The target is the 16S rRNA processing protein RimM from a Bacteroidales bacterium, or possibly one domain of it. Its site is a stretch of strands rich in aromatic and aliphatic side chains, bordered by acidic loops and helices.

Target sequence: MKVLKSWGASGEVVLSRPDEDPEDWKNQEPAFIEFDGLPVPFFFESVQEKGNRCIVKFEDIDTLAEAEELVGREVTFQNEEEESEDTLVGLQVRDSRTRRLVGEIVDFSDYGGNIVLTVETADGQEILLPFHEELVVNVHDEIITLDIPAGLN

The binder is a three-helix minibinder of 63 residues, starting from: PSKLEVLEVMFIFLNKWREAKRRGDKKRIEYNKRILKNLIKYLLRLPPFYRMQAIRVKREVFN

Modelled complex:
């Protein structure tokens, strides 16, 4: 699916529609529009079907200039089969204070609300790191940077 | 895309925004800022792990 053109002066756009049932995809908020080759979420305000096309108003896209920025971009939706678990497994851990890579997350466990990461170091050792969302400094390029308290690493 | 993938995308655009700000590239600053607004909006609706990251990025970018 692709943004074909702007529609009117109030921020609406025309989407190319696949042969899929419109009721299925317009209920699968958000839509993801590619910027710099990366999926960016957008929410629908309204959708009107017109034959093999849809006229769409996205939230916060309110002017012609804003709508024009979307033209030509790929649009995708979250597939229900692909919306499985969120997982930290496979990310590299970096210690924010030392700036050193600690290792790769190979498992995580929830012990009554206490999340513990199993991290495999380069020398094949496994260490356990307690995890809190407040410890996250950055996530980039499959590296999660954590503010690891001294004495826990 | 998974929730974790969207979180990574937010940090990618955060870094692009920081780079643009360092260079004084006003067009790229605004471009990345608009994209970050959408990413933050999505992540704010999610459980605390994602929401806390979005709040912190929102504070840095939008004060």
């Amino acid at each position: 699916m692709k943004v074909l053109k702007s529609w009117g002066a109030s921020g609406e756009v025309v989407l190319s529609r696949p042969d899929e049932d419109p009721e299925d995809w317009k209920n699968q908020e958000p839509a993801f529009i590619e910027f710099d080759g990366l999926p960016v979420p957008f929410f629908f305000e309204s959708v009107q079907e017109k034959g093999n096309r849809c006229i769409v108003k996205f939230e916060d896209i309110d002017t012609l200039a804003e709508a024009e920025e979307l033209v030509g971009r790929e649009v995708t939706f979250q597939n229900e089969e692909e919306e499985s678990e969120d997982t930290l497994v496979g990310l590299q851990v970096r210690d924010s204070r030392t700036r050193r890579l600690v290792g790769e997350i190979v498992d995580f466990s929830d012990y009554g609300g206490n999340i513990v990461l199993t991290v495999e170091t380069a020398d094949g050792q496994e260490i356990l790191l307690p995890f809190h969302e407040e410890l996250v400094v950055n996530v980039h390029d499959e590296i999660i940077t954590l503010d690891i308290p001294a004495g826990l690493n | 895309p998974s929730k974790l993938e969207v979180l990574e995308v937010m940090f990618i655009f955060l870094n692009k925004w920081r780079e643009a700000k360092r260079r004084g590239d006003k067009k790229r600053i605004e471009y990345n800022k608009r994209i970050l607004k959408n990413l933050i909006k999505y992540l704010l609706r999610l459980p605390p792990f994602y929401r806390m990251q979005a709040i912190r990025v929102k504070r840095e970018v939008f004060n």

All structures here are predicted, and every binding outcome is computed from them rather than measured. Each mutant is built on and compared with the baseline, the best design so far. Substitutions always refer to the binder.

With K3→Q + K16→R + R45→Q + R56→Y, the modelled interaction is about as strong as before. Q3 trades the target's D86 for hydrogen bonds to E82 and S84, R16 keeps the salt bridge to target D36, and Q45 only grazes target F43. Y56 gives up a hydrogen bond to the target's V136 backbone to lie against L135 and V137. Gains and losses may cancel, and the starting design remains the baseline.

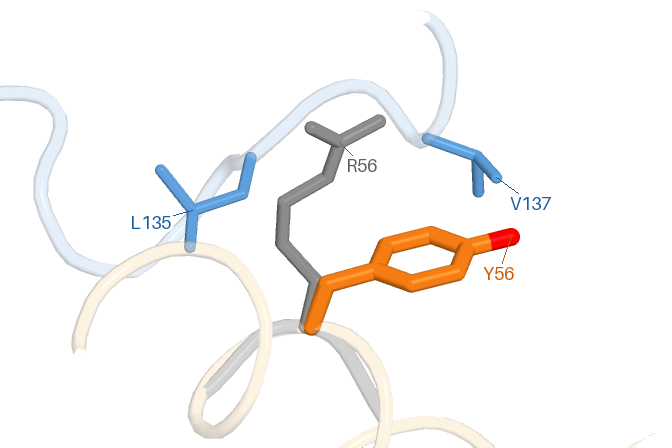
R56→Y beside target L135 and V137, with the old binder laid onto the new pose; old side chains are gray, new ones orange and target residues blue. Here and below, any dashes link polar atoms that lie close in one sampled model; the text counts only contacts that most of the models share.

F49→R also leaves the modelled interaction essentially unchanged. The phenylalanine rests on target L88 and F131, whereas the arginine just brushes D86. The pose shifts, and binder F11 leaves target N138 and V139. The contacts do not explain why these losses cost so little.

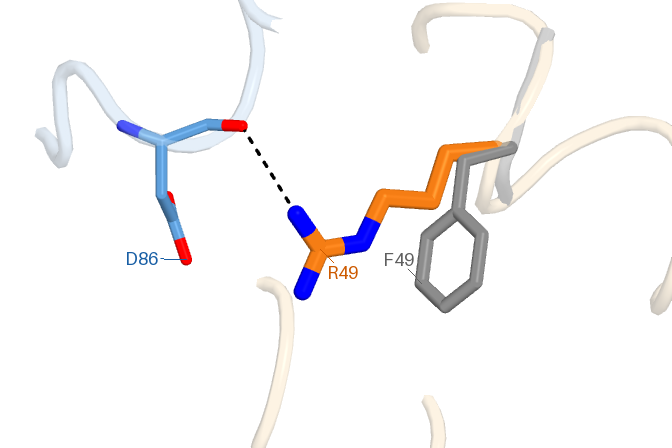
F49→R near target D86, with the old binder laid onto the new pose.

I12→T makes no real difference to the modelled interaction. The smaller, more polar threonine still meets target L38 but no longer reaches H140, so that contact appears dispensable.

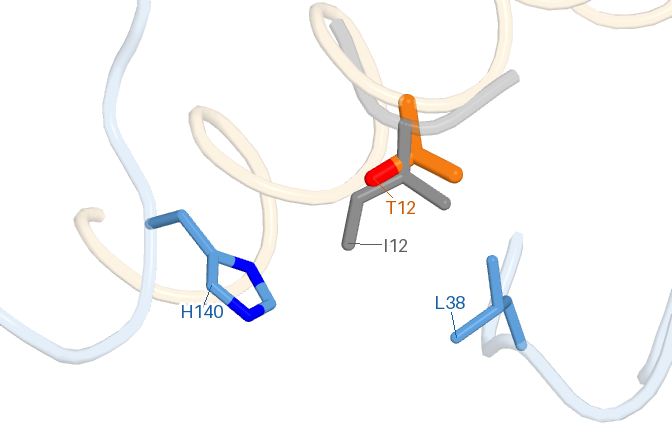
I12→T with target L38 and H140.

With N38→Q, the modelled interaction gets stronger. In the binder's second helix, asparagine hydrogen-bonds to the backbone of target P41. Glutamine, one methylene longer, bonds to D60 instead while staying against F42. Reaching this acidic loop is the likely benefit, even though binder Y50 loses its hydrogen bond to target D86. This mutant becomes the baseline.

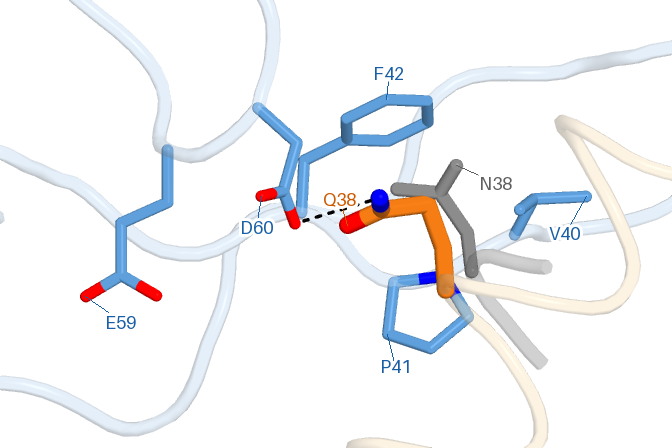
N38→Q among target V40, P41, F42, E59 and D60.

The modelled interaction holds level with V6→I. Valine touches target F32, and the larger isoleucine adds P39 and P41. There is room for the extra carbon, but it brings no predicted benefit and is not kept.

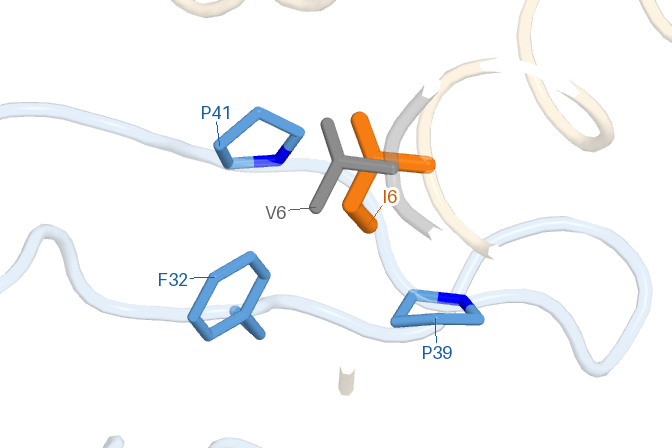
V6→I with target F32, P39 and P41.

K41→F + R45→E + M52→I + R56→S makes the modelled interaction much weaker, and the binder can no longer be placed reliably. In the baseline, K41 forms salt bridges with target E59 and D60, and both K41 and R45 lie against F43. M52 meets target E133, while R56 hydrogen-bonds to the backbone of E133 and V136. Removing positive charges and adding a negative one probably suits this acidic surface poorly, though no single substitution can be blamed. The baseline stands.

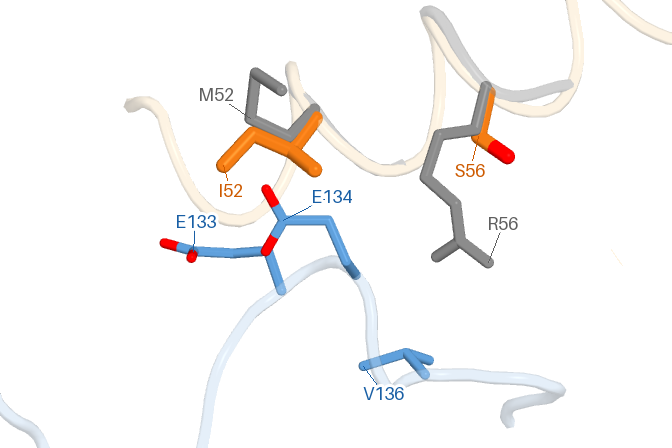
R56→S and M52→I near target E133, E134 and V136, with the mutant laid onto the earlier design's pose.

For R28→L + Q38→R + F49→L, the modelled interaction stays about the same. Position 28 has no lasting target contact as either residue, and L49 preserves the hydrophobic contact with target L88 and F131. R38 extends to target V40 and I61 and hydrogen-bonds to the backbone of E59 and D60, but binder L39 loses V40. None of these is carried forward.

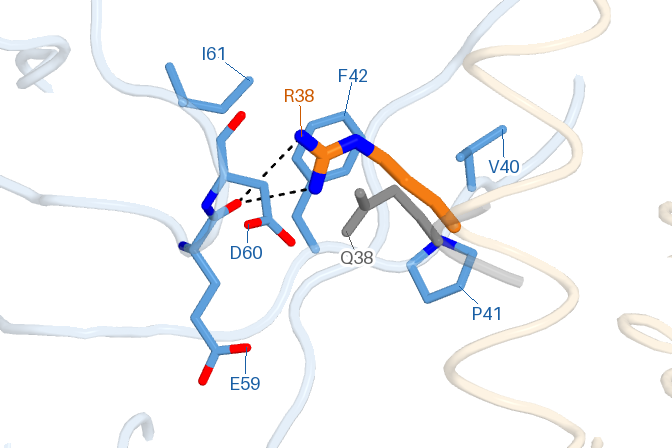
Q38→R among target V40, P41, F42, E59, D60 and I61.

P1→M neither strengthens nor weakens the modelled interaction appreciably. At the binder's N-terminus, methionine reproduces proline's contacts with target F32 and P39 and its backbone hydrogen bond to Q78. Binder V6 and V9 lose their target contacts at little apparent cost. Proline stays.

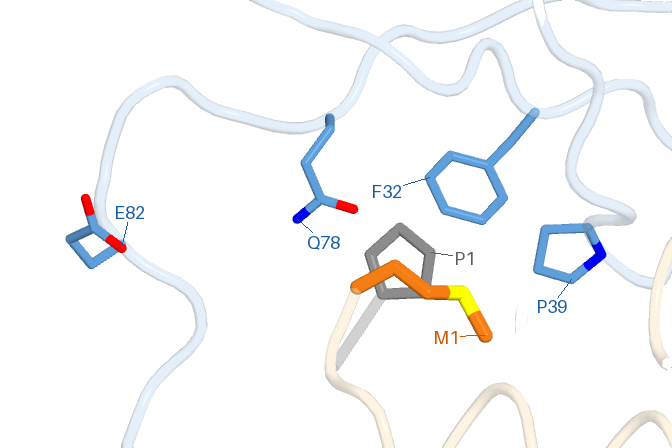
P1→M with target F32, P39, Q78 and E82.

Under S2→Y + N15→Q + R34→Q + K37→V, the modelled interaction weakens sharply, leaving no dependable pose to inspect. In the baseline, S2 and N15 only skim the target, while R34 and K37 form salt bridges with its E69 and D60. Losing those pairs is a plausible cause, as is crowding from a tyrosine at position 2, but the effects cannot be separated. The mutant is dropped.

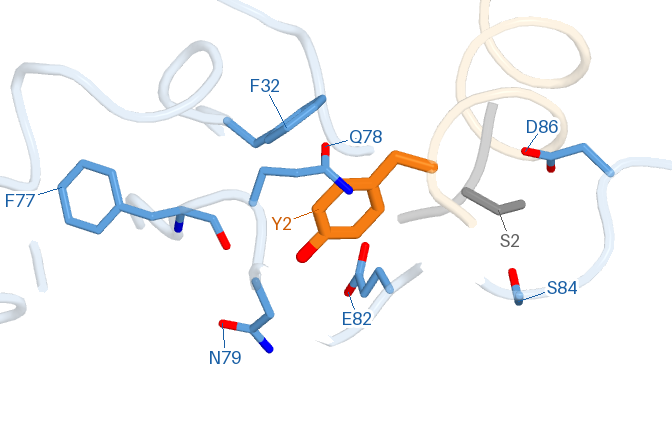
S2→Y near target F32, F77, Q78, N79, E82, S84 and D86, with the mutant laid onto the earlier design's pose.

V6→I + Q38→R + M52→K yields a modelled interaction on a par with the baseline. I6 adds target P39, R38 again reaches the backbone of E59 and D60, and K52 forms a salt bridge with E133 where methionine only rested against it. Binder L39 again loses target V40. The added contacts bring no net gain, so the baseline is unchanged.

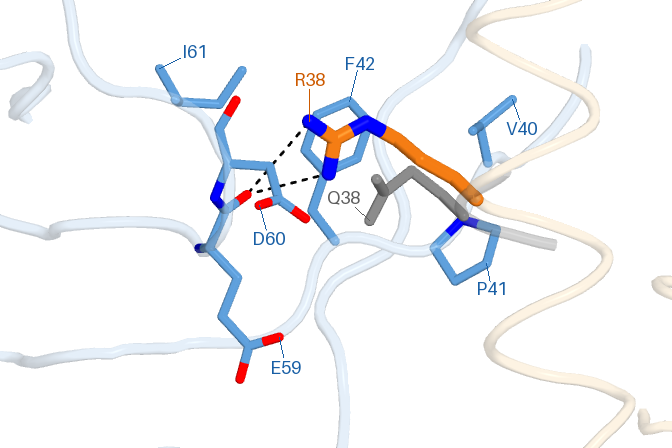
Q38→R with target V40, P41, F42, E59, D60 and I61.

Q38→R alone has little effect on the modelled interaction. Arginine exchanges glutamine's hydrogen bond to target D60 for bonds to the E59 and D60 backbone, and spreads over V40, F42 and I61. It seems to take V40 over from binder L39, which may explain the even result. Glutamine remains for now.

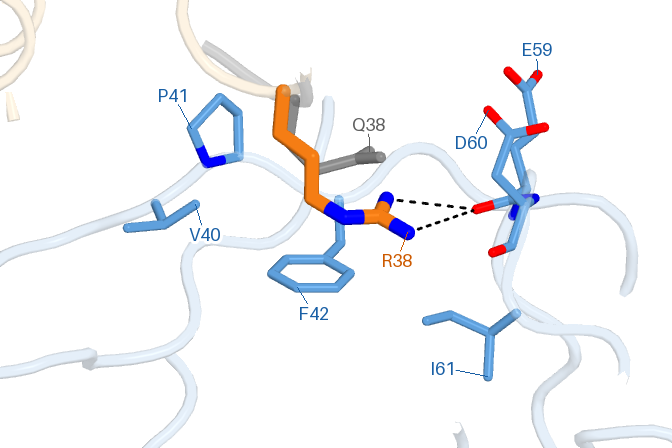
Q38→R as a single substitution, beside target V40, P41, F42, E59, D60 and I61.

After F11→Y + N15→D + Y31→M + Y50→L, the modelled interaction is roughly where it was. Y11 keeps target N138 and V139, D15 stays at the fringe of N138, and L50 settles against D86. M31 gives up tyrosine's contact with target F35 and its hydrogen bond to D36, so these appear expendable in this combination. The set is not adopted.

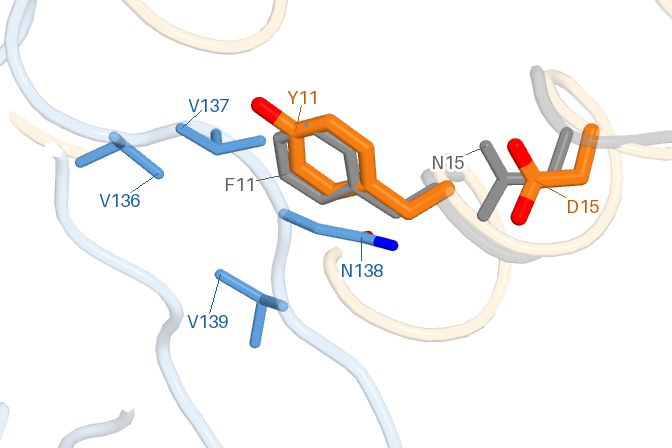
F11→Y and N15→D along target V136, V137, N138 and V139.

F13→R + Q38→R + Q53→L strengthens the modelled interaction. F13 lies against target F35, D36 and L38, whereas R13 hydrogen-bonds to the F35 backbone and takes over from binder K16 in forming a salt bridge with D36. R38 binds the backbone of target E59 and D60 as before. L53 loses a hydrogen bond to the target's E133 backbone but nestles against E133 and V136. Since Q38→R alone is neutral, the gain probably involves R13, L53 or the combination. All three enter the baseline.

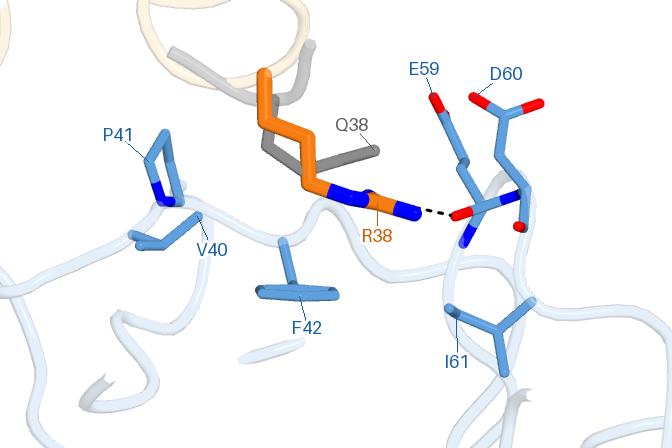
Q38→R next to target V40, P41, F42, E59, D60 and I61.

The modelled interaction gets weaker with R28→H + I35→V + Y42→M + R45→F. Position 28 has little contact to lose. The shorter V35 keeps target V40 but loses F35, as does binder Y31. M42 still covers target P30, F32, P41 and F43 but lacks tyrosine's hydrogen bond to Q78, and F45 fails to hold F43. Thinner contact with the target's aromatic strands may be responsible, though no substitution is tested alone. The baseline is retained.

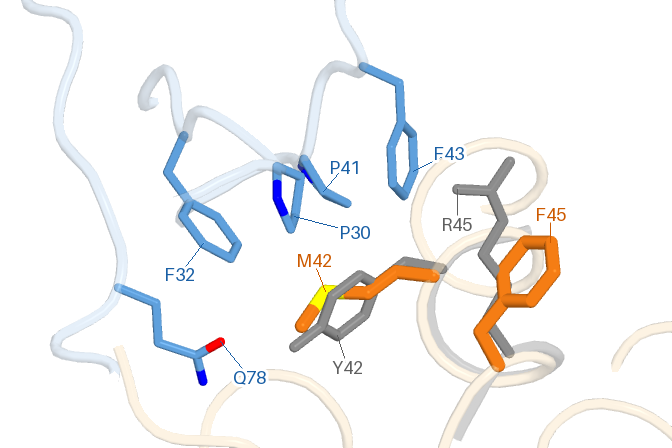
Y42→M and R45→F with target P30, F32, P41, F43 and Q78.

F49→L leaves the modelled interaction much as it is. In this baseline, F49 touches target D86, T87 and L88 and makes a backbone hydrogen bond to D86. Leucine keeps L88 and finds F108 instead, an apparently even exchange that is not kept.

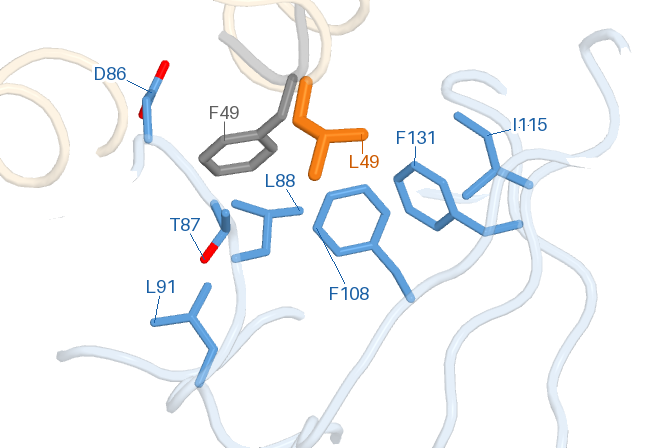
F49→L among target D86, T87, L88, L91, F108, I115 and F131.

With L44→I + P47→V + F49→L + M52→K, the modelled interaction grows stronger. Position 44 stays clear of the target, and V47 meets target D86 as proline did. L49 adds target F108 while keeping D86, T87 and L88. K52 stays against target E133, without a salt bridge, and loses F131. Nearby, binder R45 gains a salt bridge with target E59, L46 reaches F43, and Y50 hydrogen-bonds to the T87 backbone. F49→L alone is neutral, so the set may act by reseating the turn between the second and third helices. This mutant becomes the baseline.

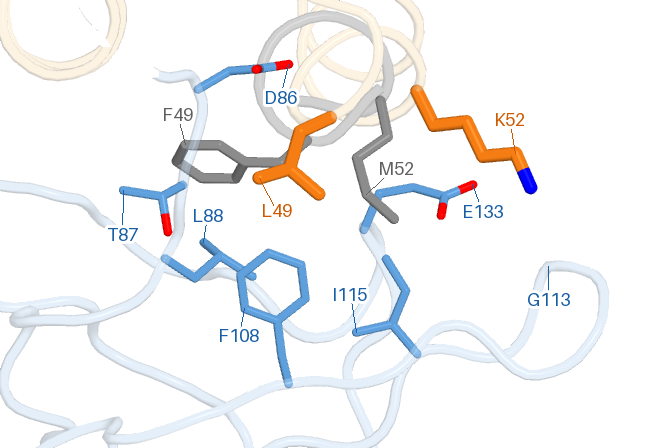
F49→L and M52→K with target D86, T87, L88, F108, G113, I115 and E133.

That design is the best overall, with a confidently predicted interface and a modelled interaction far stronger than at the start. It carries F13→R + N38→R + L44→I + P47→V + F49→L + M52→K + Q53→L.

Final sequence: PSKLEVLEVMFIRLNKWREAKRRGDKKRIEYNKRILKRLIKYLIRLVPLYRKLAIRVKREVFN

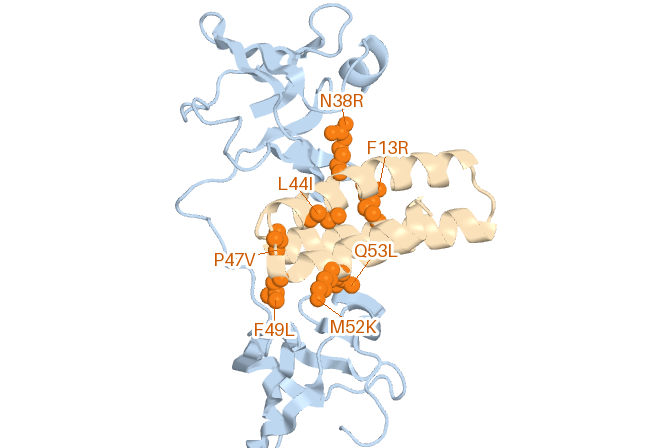
The whole final complex, with the target pale blue, the binder pale orange and side chains that differ from the start as orange spheres.

The predictions favor a binder that covers this target's hydrophobic strands and meets their acidic border with long polar or basic side chains. In the second helix, that means I35 and Y42 over the target's F35, V40 and P30/F32/P41/F43 patch, with R34, K41 and R45 facing its E69, D60 and E59. Position 38 gives the clearest single lesson: glutamine is favored over asparagine and arginine does about as well as glutamine, both reaching the target's D60 loop.

R13 facing target D36, L53 against V136, and the set at positions 44, 47, 49 and 52 are favored only as parts of combinations. Binder positions 1, 6, 12 and 49 tolerate the single substitutions tried, and extra contacts alone do not ensure a predicted gain. The changes to avoid, on the evidence of combined mutants, are stripping several basic residues that face the acidic border and trimming positions 35 and 42 together with the loss of R45.